The binder covered a largely helical surface on its target, a protein containing a calcium/calmodulin-dependent protein kinase II association domain. One target helix presented leucine, alanine and tyrosine side chains among lysine and arginine charges, and a second helix and nearby loops extended the site.

Target sequence: MLCYNTYNLADYAATVHLFHLRRRDAMTETCQNPTIETYADTELACLAGAKAALYRWAATVATRDVDQVLALYAPDAILVPTLSNQVRDCDDSRRNYFENFLANDGLVCDIQLFKKRVSRKLGTVVVGGQYTFVFRDDGEQRVVPARFLFTFERIDQQWLITGHHSSIEA

Starting sequence of the 85-residue minibinder: VSDEAVERAVGGDDDDIIDLLAKHKDSPESIDIFRRVMEAMARRGYSDEDLLKIHEAFDGMDGYPPKVLEEADRILEETLARMRQ

This is the structural model for those sequences.
Amino acid sequence: MLCYNTYNLADYAATVHLFHLRRRDAMTETCQNPTIETYADTELACLAGAKAALYRWAATVATRDVDQVLALYAPDAILVPTLSNQVRDCDDSRRNYFENFLANDGLVCDIQLFKKRVSRKLGTVVVGGQYTFVFRDDGEQRVVPARFLFTFERIDQQWLITGHHSSIEA
Amino acid sequence: VSDEAVERAVGGDDDDIIDLLAKHKDSPESIDIFRRVMEAMARRGYSDEDLLKIHEAFDGMDGYPPKVLEEADRILEETLARMRQ
């Protein structure tokens, strides 16, 4: 107790060390409290988690592995692809979409810019922005700029996609 | 990741720093990038509170092995200690 509240060079180093030990043991020390993990309760931590999930999505799309892309979505995530009359709200309907989308040869996604909105109380982040898809179509490079909105939630210590809208320019 | 990219991020704001770290979260280079960020922040005179915030954001990204988190803690402690000397 006293070491946690005392601040000087030696006590500061001990305080930082004890702070990190408590964070790693949070589940053990707060087992009856299922609320947001202490190390993910700041706005910056939520943004970091959501940004990592966004860049992971783009990198995973470039693998063109349907199973790996689907694993980034929560089981009940809603995908609203460009001008589709079908809202995809389950693994099978999202799989159908990505089987076709990931068939594009040499597909890469470049995140251009984005804005974010954080709810610390809910552990959610909304990210809206622009990305560009580049792929080959019969040996020719295609460049498709698009707009996105993602919602991310921290579920079981993972930042998963819970909502995704994509729209390409006409 | 170049030294110029690290200096550019640290010369910006917290969002720029987090962007760099998040972009490389899944890279085996991630912990080295974190070290270089902490060192650059210290050289630029960031506060102890700022370093703690960035460390908390790094730790709050999902999926790091315990040994990476332990190394991140050590990096933070060493950096804070150097700043006081």

All structures and binding outcomes described here were computed, not measured. Each step edited the working design, the best binder up to that point, and was judged against it.

The first step was D48E, and the predicted verdict was essentially unchanged binding. Asp48, in the binder's fourth helix, only grazed the target's Tyr12, and the longer Glu48 found no lasting partner. The starting sequence remained the working design.

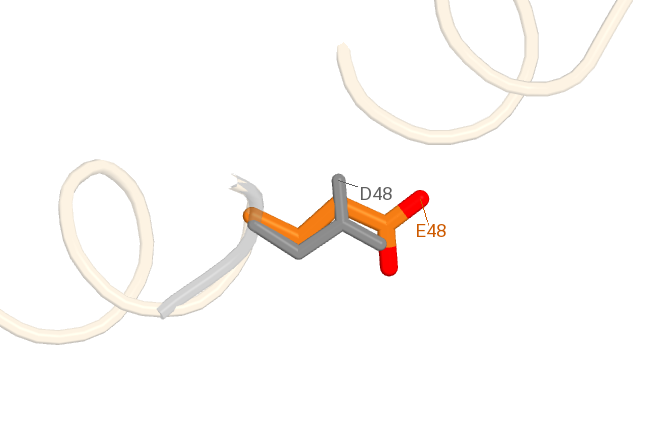
D48E, with the old binder laid onto the new pose: the old side chain is gray, the new one orange, and target residues, blue in these close-ups, are too distant to appear. Dashes in these pictures mark polar contacts in a single prediction; the text follows the consensus of the predictions, so the two can differ.

The binder with D19E and K25T was expected to bind less avidly than the working design. Asp19, in its second helix, had formed a salt bridge with target Lys51. Glu19 kept a hydrogen bond to target Tyr55 but lost that bridge. In the following binder loop, Thr25 replaced a like-charge encounter with target Arg56 by a hydrogen bond, but gave up contact with target Ala52. The binder shifted, and its Asp15 lost a salt bridge to target Lys116. The broken charge pairs may explain the loss, though neither edit was tested alone.

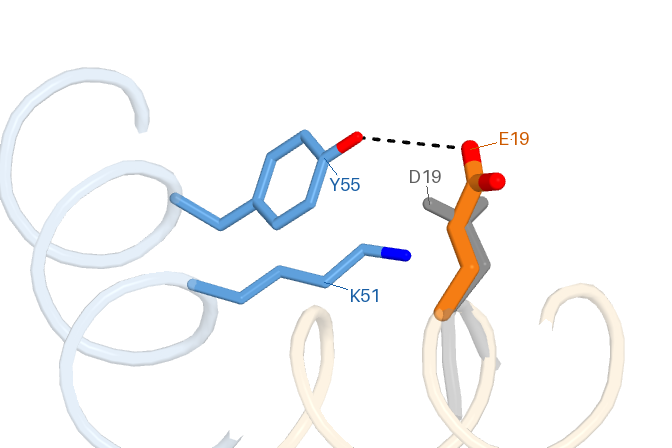
D19E beside target Lys51 and Tyr55, with the old binder laid onto the new pose.

Owing to D19N, the modelled complex weakened greatly, and no reliable binding arrangement emerged. Asparagine is about the size of aspartate and can still form hydrogen bonds, but it is neutral. This suggested that binder position 19 needed its charge pairing with target Lys51.

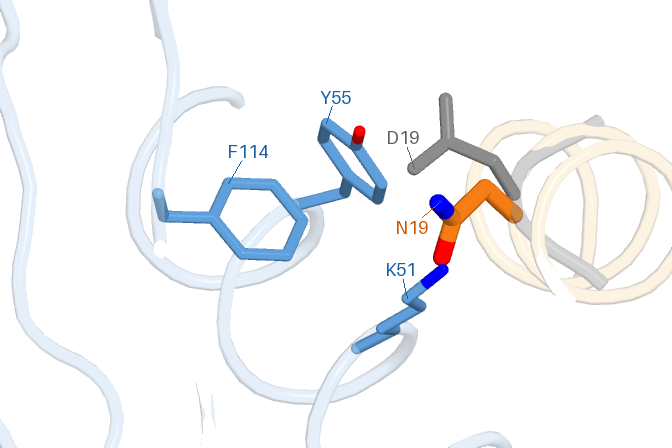
D19N laid onto the earlier pose, near target Lys51, Tyr55 and Phe114.

For I18V, the predicted result was a gain over the working design. Val18, in the binder's second helix, rested against target Leu44 and Ala48 just as Ile18 had. Valine is one carbon smaller and may have fitted this nonpolar patch more comfortably, but the contacts alone did not explain the gain. The edit was carried forward.

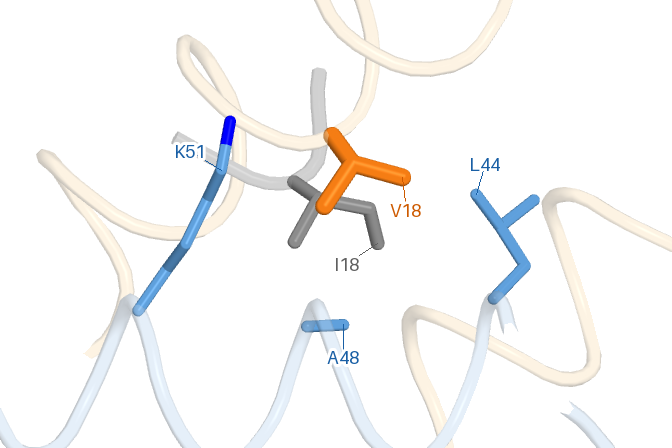
I18V beside target Leu44, Ala48 and Lys51.

What R84K did to predicted binding was essentially nothing. In the working design, Arg84 of the fifth helix had no stable partner. Lys84 reached target Leu9, and a shift brought binder Leu52 against target Tyr12 and Val16. Extra contacts did not amount to a better design, and the edit was dropped.

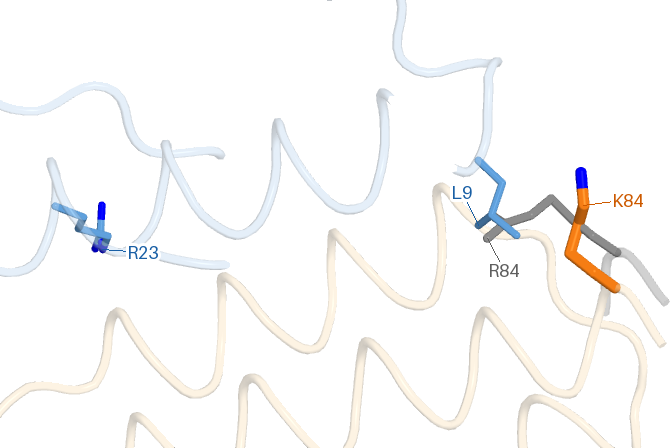
R84K with target Leu9 and Arg23.

In the prediction, the A57M variant seemed to bind far less strongly than the working design. Ala57, in the binder's fourth helix, had set its methyl group against target Leu44, whereas the methionine variant could not be placed with confidence. Both side chains are nonpolar, so lack of room was the likelier problem.

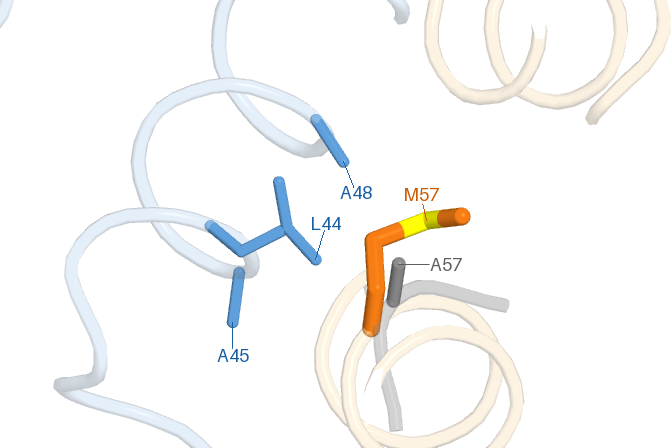
A57M beside target Leu44, Ala45 and Ala48.

The computed verdict on D26T was sharply reduced binding. The binder's loop residue Asp26 had formed a salt bridge with target Arg56, and with threonine there, no dependable complex was found. A neutral, branched side chain cannot supply that charge pair, and it might also have altered the loop's shape.

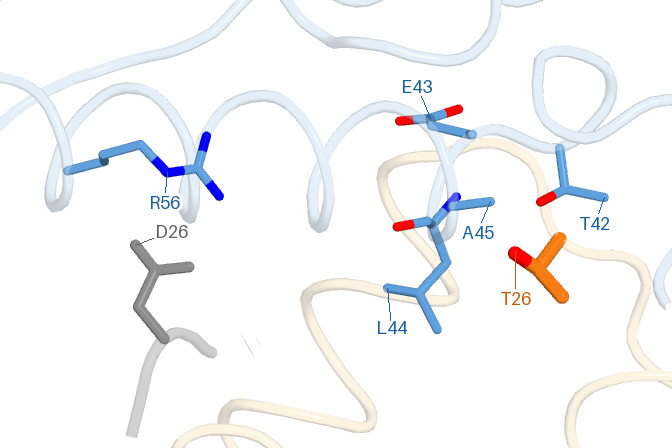
D26T laid onto the earlier pose, with target Thr42, Glu43, Leu44, Ala45 and Arg56.

With D26E and L76P together, the binder was expected to hold the target far less avidly than the working design did. Its Glu26 preserved the bridge to target Arg56 and also touched target Ala59. Its Leu76 had only brushed target His20, and Pro76 made no steady contact. The binder shifted, its Asp19 no longer lying against target Tyr55 nor its Lys25 against target Ala52. Proline interrupts helical hydrogen bonding, so distortion of the fifth helix was plausible, but the two edits' effects could not be separated.

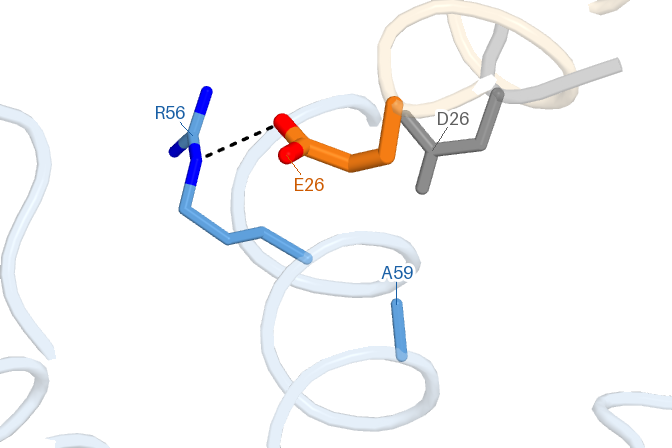
D26E beside target Arg56 and Ala59.

With D62L, the modelled complex strengthened. Asp62, in the loop after the binder's fourth helix, had formed a salt bridge with target Arg154 and touched target Gln157. Leu62 gave up the bridge and nestled against the target's Arg154, Gln157, Gln158 and Trp159. The pose adjusted, bringing binder Met61 onto target Gly49 and binder Leu52 onto target Val16. Tryptophan rings and the carbon stems of polar side chains both offer nonpolar surface, and covering it apparently outweighed the lost charge pair. D62L joined I18V in the working design.

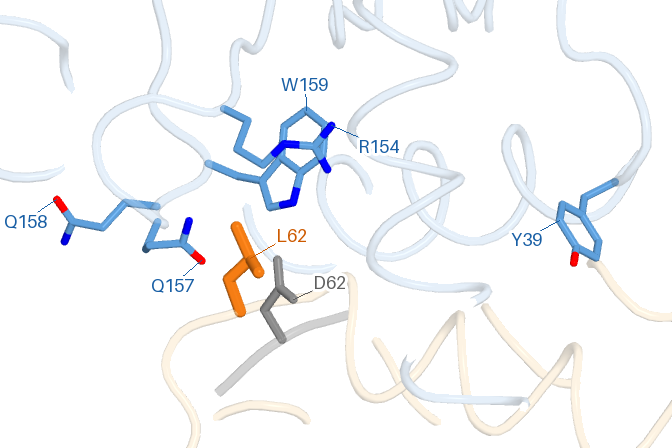
D62L among target Tyr39, Arg154, Gln157, Gln158 and Trp159.

When D73A was examined, the result was a predicted loss relative to the working design. Asp73, in the binder's fifth helix, had only skimmed target His17 in that design. Ala73 lay against target Lys51 and Ala52, on another helix altogether, because the binder had docked differently. The aspartate may have helped set the orientation, although its faint contact did not show how.

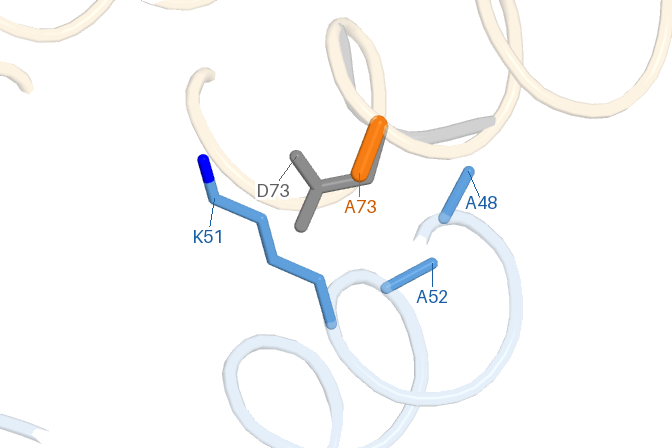
D73A near target Ala48, Lys51 and Ala52, with the old binder laid onto the new pose.

What A22R did to computed binding was to reduce it severely. Ala22, in the binder's second helix, had been tucked among target Lys51, Ala52 and Tyr55, and the arginine variant had no trustworthy placement. Arginine was probably too large for this spot, and it would also have brought a positive charge close to the target's lysine.

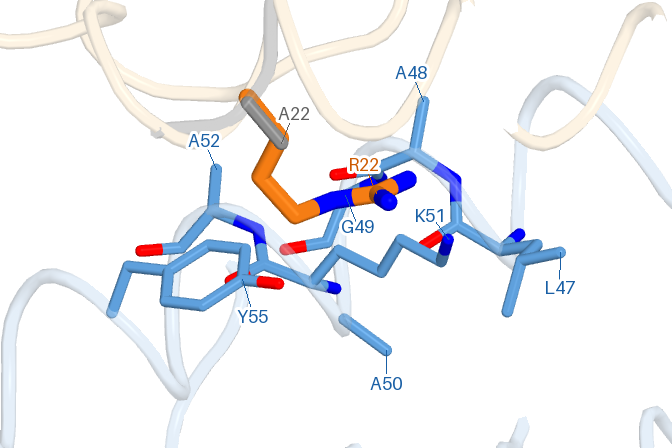
A22R laid onto the earlier pose, with target residues including Lys51, Ala52 and Tyr55.

The A57Q variant appeared, as modelled, to bind much less strongly than the working design. The contact between binder Ala57 and target Leu44 gave way to an uncertain docking. Polar glutamine had now fared like nonpolar methionine, which pointed to size as their shared fault.

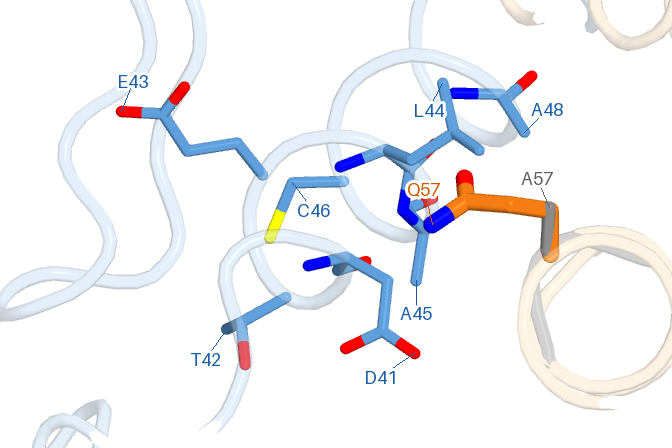
A57Q laid onto the earlier pose, with target residues including Thr42, Leu44, Ala45 and Ala48.

The verdict on D15K with D73P was a large predicted drop in binding. Asp15, in the binder's second helix, had paired with both Lys51 and Lys116 of the target, while binder Asp73 had lightly touched target His17. The variant gave no credible complex. A lysine facing two lysines could have been repelled, and proline could have disturbed the fifth helix, so either edit or both might have been responsible.

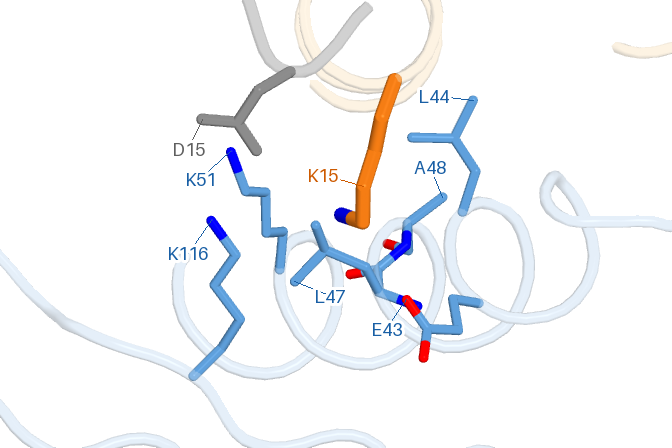
D15K laid onto the earlier pose, with target residues including Leu47, Lys51 and Lys116.

The binder carrying D48E and L52V was expected to bind more avidly than the working design. Both edits lay in its fourth helix. Position 48 had no stable target contact before or after, and Val52 lost the contact that Leu52 had made with target Val16, so the contacts did not account for the gain. The earlier neutral result for D48E hinted at a role for the valine, but L52V was never tested alone. Both edits were carried forward.

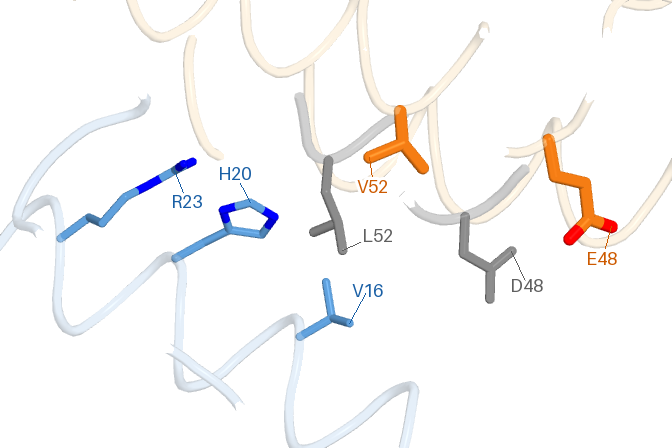
L52V and D48E, with target Val16, His20 and Arg23.

Owing to L69D, the predicted complex became far weaker. Leu69, in the binder's fifth helix, had leaned on target Arg24, and the variant had no well-defined position on the target. Although aspartate might seem a natural partner for arginine, it is shorter than leucine, offers little nonpolar surface and is less suited to a helix. Any of these could have mattered.

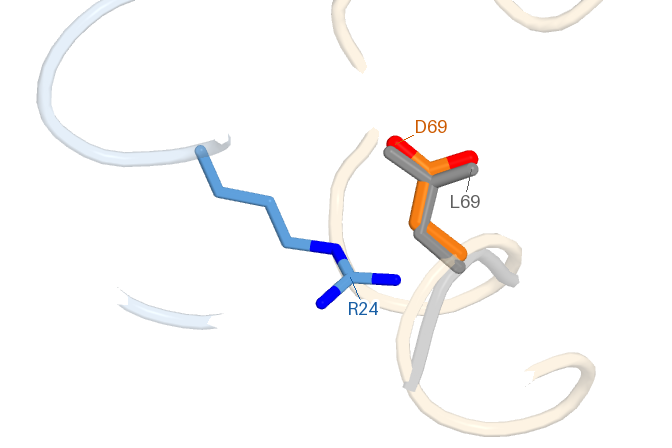
D69 of the L69D variant laid onto the earlier pose, beside target Arg24.

For K25V with L69W, the computed result was a loss relative to the working design. Binder Val25 kept the contact with target Ala52 and removed a positive charge near target Arg56. The bulky binder Trp69 lay against target His17 and Leu21 instead of Arg24. As the pose moved, binder Asp14 left target Leu44 and binder Met61 left target Gly49. The large ring may have displaced the binder, though the loss could not be assigned to one edit.

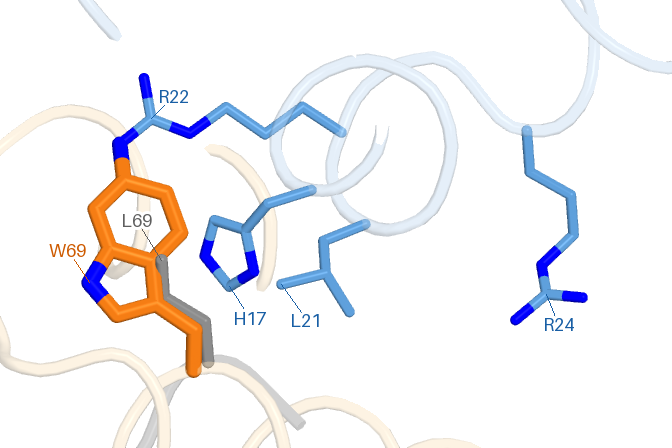
L69W with target His17, Leu21, Arg22 and Arg24.

The best design overall carried I18V, D48E, L52V and D62L. It was predicted to bind far better than the starting sequence, with a confidently modelled interface.

Final sequence: VSDEAVERAVGGDDDDIVDLLAKHKDSPESIDIFRRVMEAMARRGYSEEDLVKIHEAFDGMLGYPPKVLEEADRILEETLARMRQ

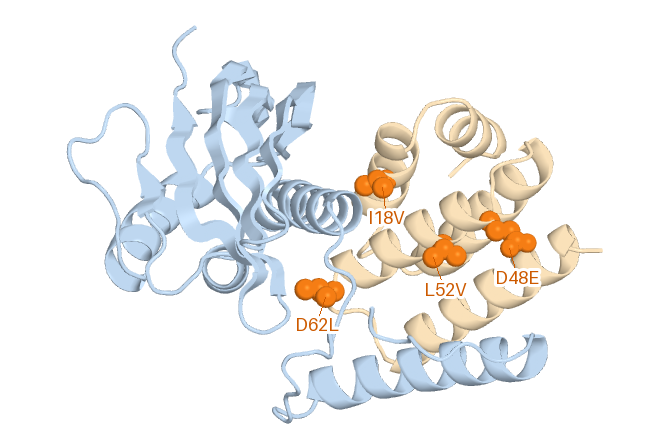
The whole final complex, with the target pale blue, the binder pale orange and the side chains that differ from the start shown as orange spheres.

The predictions favored a binder that met this target's positive charges with well-placed aspartates: binder Asp15 with target Lys51 and Lys116, binder Asp19 with target Lys51 and the neighboring Tyr55, and binder Asp26 with target Arg56. Alongside these they favored compact nonpolar side chains, the binder's Val18, Ala22 and Ala57, against the target helix running through Leu44, Ala48, Ala52 and Tyr55. The binder's Met61 also lay on that helix but was never varied.

Farther out, leucine was preferred to aspartate at binder position 62, where it finally covered target Tyr39, Arg154 and Gln157 through Trp159. Target Arg24 was best served by binder Leu69 together with binder Asp73, which formed a salt bridge with it in the final design. The predictions argued against long side chains at binder positions 22 and 57, loss of the negative charge at 19, 26 or 73, and aspartate at 69. Glutamate at 19, lysine at 15, tryptophan at 69 and prolines in the binder's fifth helix also looked risky, though each was seen only alongside another edit.